A glutamate on a loop, set beside a patch of leucines, valines and methionines, was the most distinctive residue of this site. The target was a DUF1284 domain-containing protein from Candidatus Methanoperedenaceae, possibly just one domain of it, and the binder was a 122-residue nanobody. Every structure and binding outcome here was computed, and none was measured.

Target sequence: MIPKLRGHHLICLHFFKGEGYSEEFIKNIYNVLKNQKMKVADGADDICTKCPNLVEGKCASREYSDEDIRAQDTEALRLLELEPGMVVGWQNIAEMLPPILDEWRARFCNECKYSKVCFG

Starting nanobody: DVQLVESGGGSVQAGGSLRLSCAASGRISHLRVLAWFRQAPGKEREFVVAIDVLTDEISYADSVKGRFTISVDNAKDTVYLQMNSLKPEDTAVYYCAANRRRSYRESDIAYWGLGTQVTVSS

A model of the two together, with the target as the first chain:
Amino acid sequence: MIPKLRGHHLICLHFFKGEGYSEEFIKNIYNVLKNQKMKVADGADDICTKCPNLVEGKCASREYSDEDIRAQDTEALRLLELEPGMVVGWQNIAEMLPPILDEWRARFCNECKYSKVCFG
Amino acid sequence: DVQLVESGGGSVQAGGSLRLSCAASGRISHLRVLAWFRQAPGKEREFVVAIDVLTDEISYADSVKGRFTISVDNAKDTVYLQMNSLKPEDTAVYYCAANRRRSYRESDIAYWGLGTQVTVSS
């Protein structure tokens, strides 16, 4: 099966350094990232299924609401010019990142203390 | 910048096959869409096929669907157009096209080749 990744995971997990909420969460990320292709998800994805903050299909933390995270997803998909349901090559996304990364980092990475994959 | 050089054009009888090549060079690492267009004498340039290299999605013009196939060889930085079951109405100059954006509208295309002639005789 092709794993599903939400918008901000398509960018941030290219910088994943093995840090996350739990050992199970981290292992799930590694397993997902072994795949060559990913399906663009709308909302909670296959990373989220092992996230302790996932409640009733919504992801929330002390610093980020589900709406905040979905806004990040929307912007990621706008910058990558992708839509939910599309299937993408994982390595091909890495090649598309340089032209958009400065804008992405300026908007989201400077304050992202709880998304350890963004500091990758 | 990006340079696109087509080759493989020529003359063929109806029902025949040709394979066009487009060698890409320059700053090609961020290209999003690779496409072929064509322009018959006295007509406007028209879309033939495009591939979105991020998603592998391919879009064919209705007039060529099932007869033409686009493919990419990343090792050679070359895009191909395999043209089978050629018809006289396929006679045109064929242009390789590329874009850094996810669009294959003619007006949005950033890079064009110089074209290669394909002539299909009865």

Numbering runs sequentially along each chain rather than by an antibody scheme. In the starting model, the target's loop glutamate, Glu81, met three binder arginines: Arg32 from CDR1, and Arg101 and Arg102 from CDR3. The binder's CDR2 lay against the neighbouring hydrophobic patch and reached the target's Lys37. Each design below changed the working design, meaning the best nanobody up to that point.

The first swap was Arg102→Tyr, in CDR3. The arginine had hydrogen-bonded through its backbone to the target's Glu81 and rested against Glu81 and Met86. The swap appeared to impair predicted binding severely, and the starting nanobody remained the working design. No reliable binding mode emerged. A stiff, neutral ring may have been a poor substitute for a long, flexible cation beside an acidic loop.

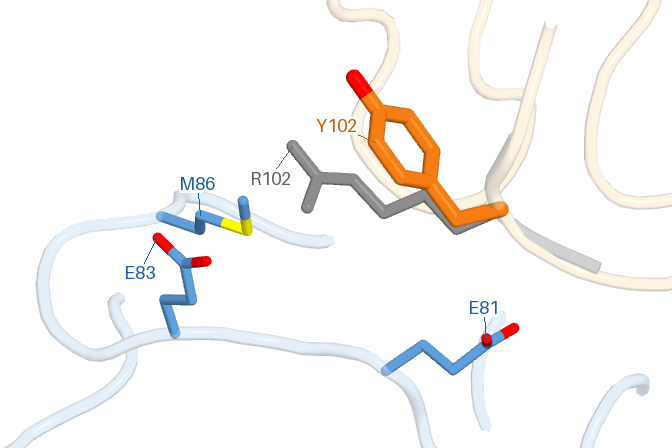
Arg102→Tyr overlaid on the earlier pose near target Glu81, Glu83 and Met86, with the old side chain gray, the new one orange and target residues blue. Here and below, any dashes link polar atoms that lie close in one sampled model; some don't hold up in repeat predictions, and the text doesn't count them.

Arg100→Tyr changed a CDR3 residue that only grazed the target's Glu81. The computed verdict was a large loss. The model could not place this nanobody with confidence, which so faint a contact does little to explain. The arginine may have helped shape CDR3 or supplied useful positive charge.

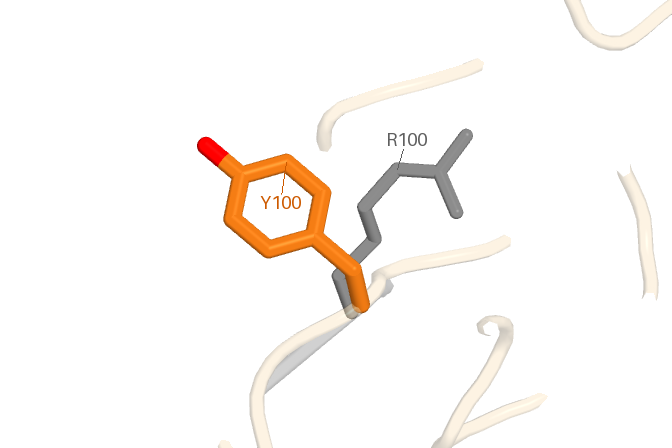
Arg100→Tyr, with no target residue close enough to be drawn.

In CDR1, Ser29→Trp replaced a small residue that just brushed Glu95 on a target helix. The predicted consequence was greatly weakened binding. No dependable pose was found, perhaps because the loop could not accommodate so large a side chain in its binding conformation.

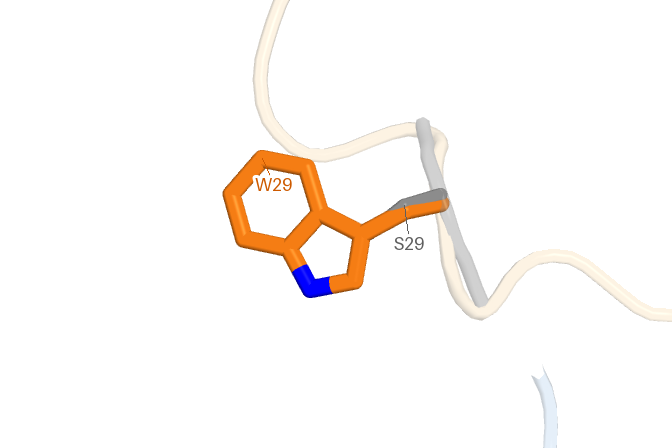
Ser29→Trp overlaid on the earlier pose, with no target residue close enough to be drawn.

Arg102→Gln returned to the arginine lying against the target's Glu81 and Met86. In the predictions this was a steep regression from the working design, and the complex became uncertain. Glutamine is polar and flexible, but it is shorter and uncharged, so reach or charge may have been what was missing.

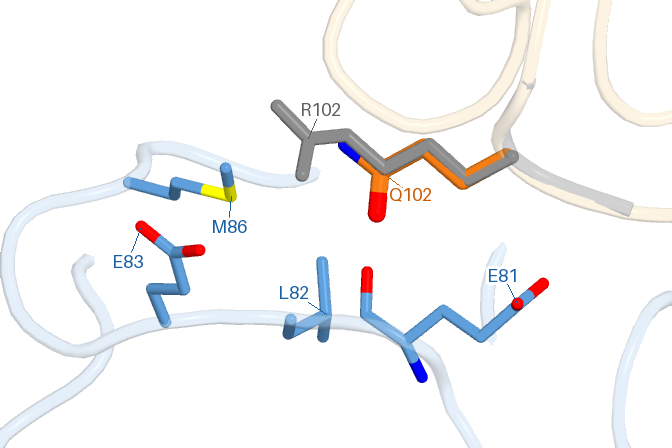
Arg102→Gln overlaid on the earlier pose near target Glu81, Leu82, Glu83 and Met86.

Arg102→Asn put a still shorter amide at the same contact with the target's Glu81 and Met86. With it in place, modelled binding was far weaker, again without a trustworthy pose. Any of these replacements could in principle make the backbone hydrogen bond, which suggested that the arginine side chain itself mattered.

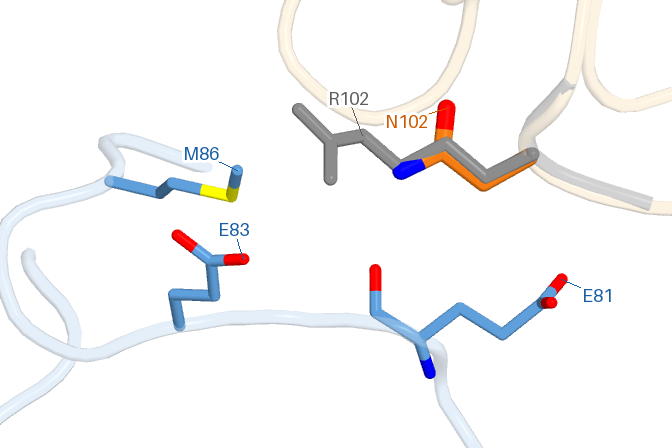
Arg102→Asn overlaid on the earlier pose near target Glu81, Glu83 and Met86.

Val53→His altered a CDR2 residue that had leaned on the target's Met96. It appeared to improve predicted binding and became the working design. His53 made a hydrogen bond through its backbone to the target's Asn92, while the Met96 contact dropped away. Since the bond came from the main chain, the histidine probably helped by changing how CDR2 sat against the helix.

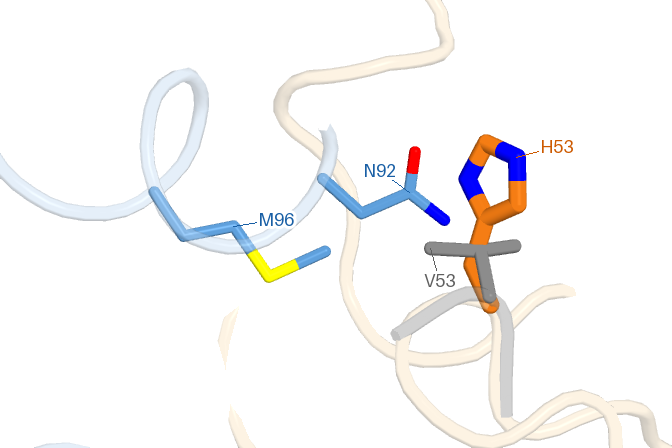
Val53→His beside target Asn92 and Met96.

Next came His30→Pro + Ala110→Ser. His30, in CDR1, had touched and hydrogen-bonded to the target's Glu95, whereas Ala110, in CDR3, had no lasting target contact. The computed verdict was a gain, and both swaps were carried forward. Pro30 still lay against Glu95 without the hydrogen bond, and Ser110 stayed clear of the target. Proline may have stiffened CDR1 in a useful shape, but neither swap was tested alone.

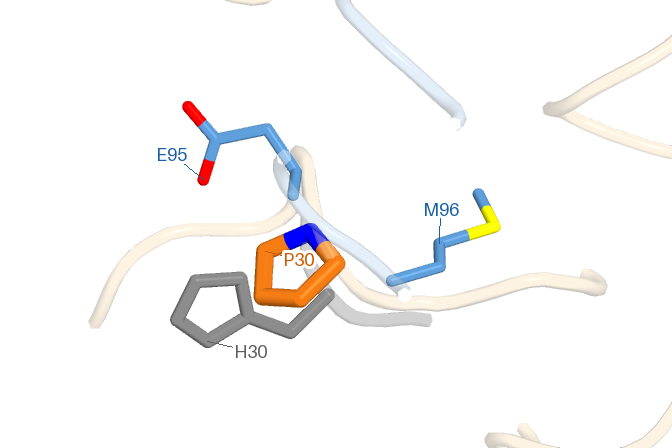
His30→Pro beside target Glu95 and Met96.

Arg32→Tyr + Arg101→His changed two arginines together. Arg32 had hydrogen-bonded to the target backbone at Leu80 and Glu81 and touched Met96, while Arg101 had formed a salt bridge with Glu81. The expected consequence was much weaker binding, and the pair was dropped. No credible pose remained. Tyrosine cannot reproduce arginine's array of hydrogen-bond donors and histidine is mostly neutral, so either swap could have loosened the hold on the loop.

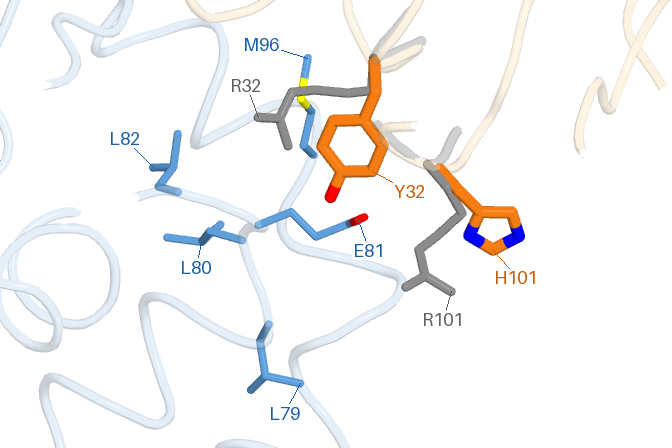
Arg32→Tyr + Arg101→His overlaid on the earlier pose near target Leu79, Leu80, Glu81, Leu82 and Met96.

Ser29→Ile revisited a serine that, in the current working design, sat against the target's Glu95 and hydrogen-bonded to it. The design marked a major predicted regression, with its placement on the target unresolved. Isoleucine has no hydroxyl to offer a carboxylate, and its branched bulk may also have crowded the loop.

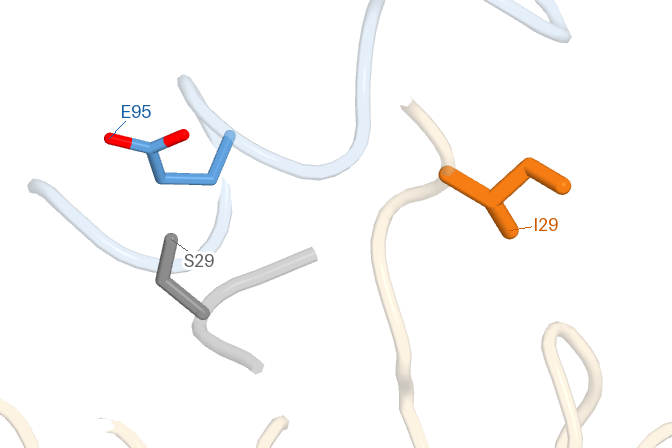
Ser29→Ile overlaid on the earlier pose near target Glu95.

Leu54→Gly + Thr55→Ser trimmed two CDR2 side chains. Leu54 had nestled among the target's Leu82, Val88, Asn92, Ile93 and Met96, with a backbone-to-backbone hydrogen bond to Gly89. Thr55 had only skimmed the target's Leu82, Met86, Val87 and Val88. With both swaps in place, predicted binding was far weaker, and no convincing complex formed. Emptying the hydrophobic patch was the likeliest cause, although the serine's share could not be separated.

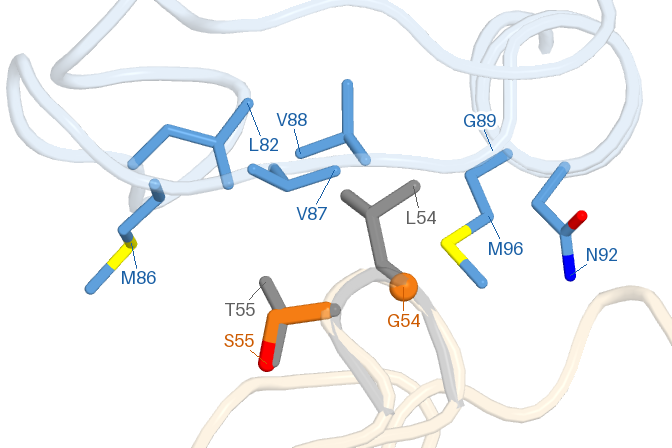
Leu54→Gly + Thr55→Ser overlaid on the earlier pose near target Leu82, Met86, Val87, Val88, Gly89, Asn92 and Met96.

Leu54→Met exchanged that same leucine, at the centre of the target's hydrophobic patch, for an unbranched residue. It appeared to improve modelled binding and was kept. Met54 retained the target's Leu82, Val88, Ile93 and Met96 and the backbone bond to Gly89, but no longer packed against Asn92. The binder's His53 also gained contact with Met96. Methionine's flexibility probably let it fill the patch while its neighbour settled closer.

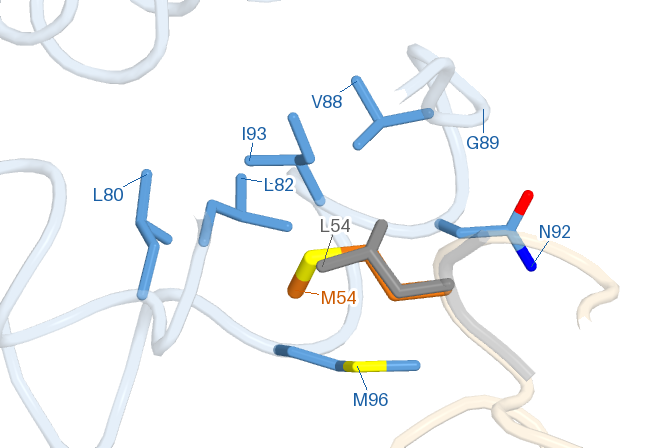
Leu54→Met among target Leu80, Leu82, Val88, Gly89, Asn92, Ile93 and Met96.

Asp56→Phe replaced the CDR2 residue that had formed a salt bridge with Lys37 on a target strand. The computed verdict was a gain, and the swap joined the working design. Phe56 lay across the target's Lys37, Gly89 and Asn92. An exposed salt bridge often contributes little because water competes for both charges, and a ring covering the lysine's hydrocarbon stem and the open surface by the glycine may have been worth more.

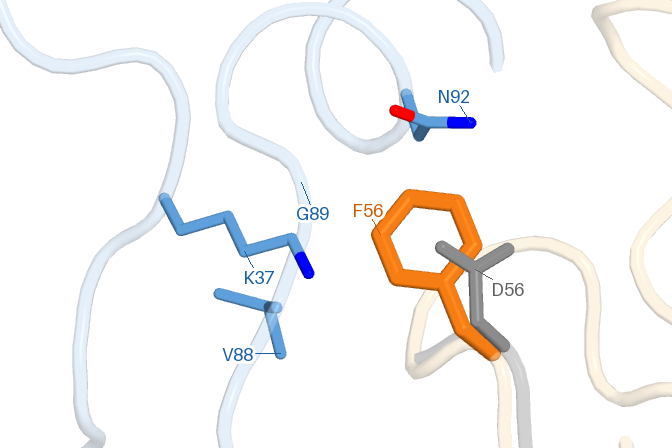
Asp56→Phe beside target Lys37, Val88, Gly89 and Asn92.

Ser29→Thr + Arg32→Leu changed two CDR1 residues. The serine had hydrogen-bonded to the target's Glu95, and the arginine had bonded to the backbone of Leu80 and Glu81 while touching Met96. The predicted consequence was sharply weakened binding, with no well-defined pose. Leucine's side chain cannot donate hydrogen bonds, which made it the more obvious suspect. Threonine keeps a hydroxyl, but its extra methyl could also have interfered.

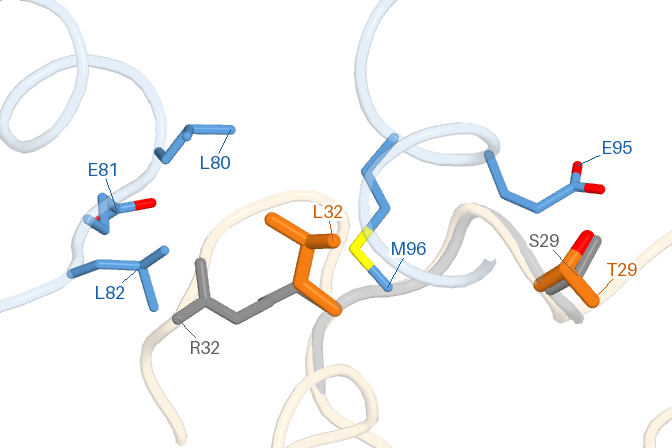
Ser29→Thr + Arg32→Leu overlaid on the earlier pose near target Leu80, Glu81, Leu82, Glu95 and Met96.

Thr55→His enlarged the CDR2 residue that lightly touched the target's Leu82, Met86, Val87 and Val88. Against the working design, this was a large computed regression. His55 did press on the target's Met86 and Val88, and in CDR3 Arg101 gained a hydrogen bond to the backbone of target Leu79 and Arg102 a salt bridge with target Glu83. However, the binder's Phe56 lost Lys37 and Asn92. The larger residue seemed to have shifted the nanobody, and the new contacts did not compensate.

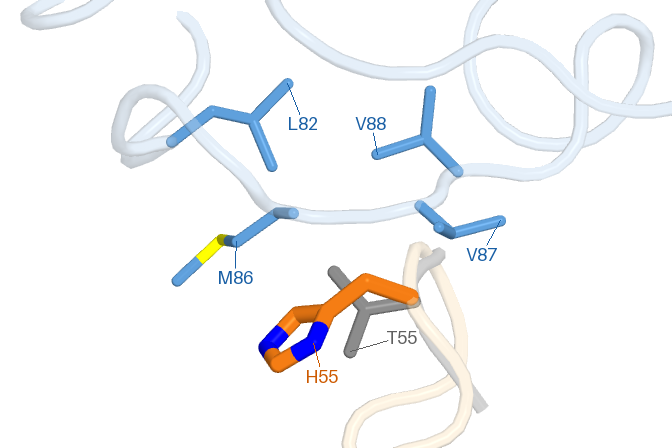
Thr55→His beside target Leu82, Met86, Val87 and Val88.

Arg27→Lys + Arg102→Gln paired swaps in CDR1 and CDR3. Arg27 had been making a salt bridge with the target's Glu95, and Arg102 still touched Glu81 and Met86. With both in place, predicted binding was weaker than for the working design. Lys27 made no persistent contact despite keeping the charge. Gln102 held on to Glu81, backbone bond included, but lost Met86. Unlike the earlier glutamine design, this one kept a pose, possibly supported by the intervening improvements. Either lost contact could have caused the decline.

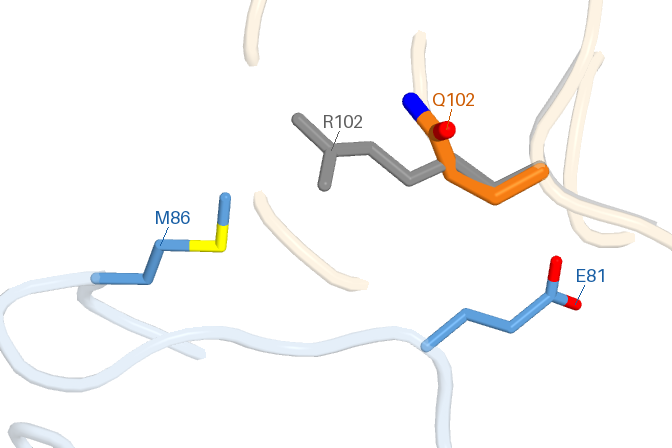
Arg102→Gln beside target Glu81 and Met86.

Ser29→His + Arg102→His put histidines in place of the serine bonded to the target's Glu95 and the arginine spanning Glu81 and Met86. The pair appeared to impair modelled binding heavily. His29 touched Glu95 without a hydrogen bond, and His102 kept its Glu81 contacts but not Met86. Both changes fitted earlier hints that position 29 needed a small hydrogen-bond donor and position 102 a long side chain, though their effects could not be separated.

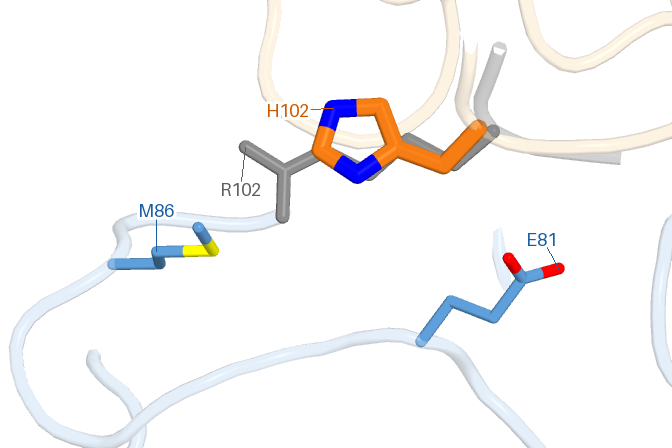
Arg102→His beside target Glu81 and Met86.

Arg27→Asn + Thr55→Trp replaced the arginine paired with the target's Glu95 and the threonine skimming the strand from Met86 to Val88. The computed verdict was a large loss, and the model settled on no reliable arrangement. Asparagine cannot form the salt bridge, and tryptophan probably crowded a spot where even histidine had been unfavourable. Either or both may have been responsible.

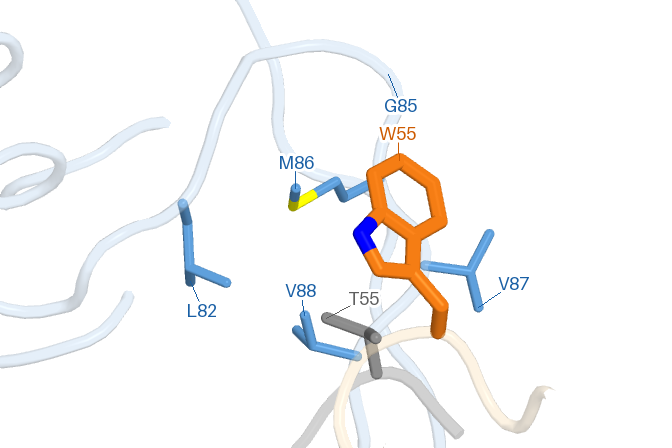
Thr55→Trp beside target Leu82, Gly85, Met86, Val87 and Val88.

The best design overall was therefore the one reached with Asp56→Phe, carrying His30→Pro + Val53→His + Leu54→Met + Asp56→Phe + Ala110→Ser. It was predicted to bind far better than the starting nanobody, and its interface was modelled with confidence.

Final nanobody: DVQLVESGGGSVQAGGSLRLSCAASGRISPLRVLAWFRQAPGKEREFVVAIDHMTFEISYADSVKGRFTISVDNAKDTVYLQMNSLKPEDTAVYYCAANRRRSYRESDISYWGLGTQVTVSS

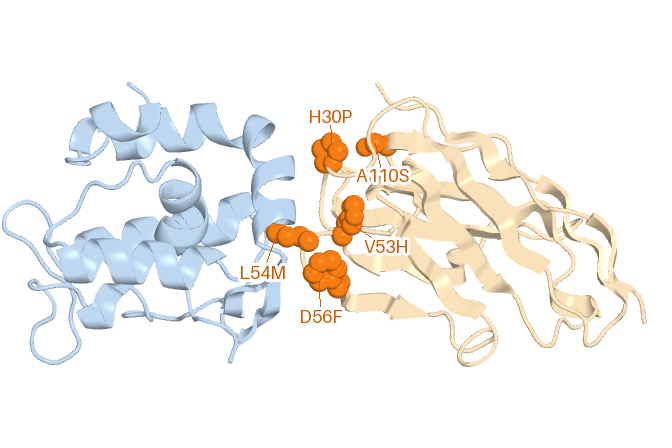
The whole final complex, with the target pale blue, the binder pale orange and the side chains that differ from the start shown as orange spheres.

For this target, the predictions favoured a hydrophobic CDR2 contact flanked by polar contacts to two glutamates. Binder position 54 did best with a flexible nonpolar side chain, methionine, among the target's Leu82, Val88, Ile93 and Met96, with its backbone bonded to Gly89. Beside it, histidine was preferred at 53, against the target's Asn92 and Met96, and phenylalanine was preferred to aspartate at 56, over Lys37.

Around the target's Glu81, the models favoured binder arginines: at 32 for backbone hydrogen bonds, at 101 for the salt bridge and at 102 for reaching Met86. The target's Glu95 was best served by the binder's Arg27 and a small hydroxyl-bearing Ser29, in a design that also carried Pro30. The evidence for Arg27, Arg32 and Arg101 came only from paired swaps. The predictions argued against bulk at binder positions 29 and 55, against stripping the side chain from 54, and against replacing these arginines or Arg100, even though that residue hardly touched the target.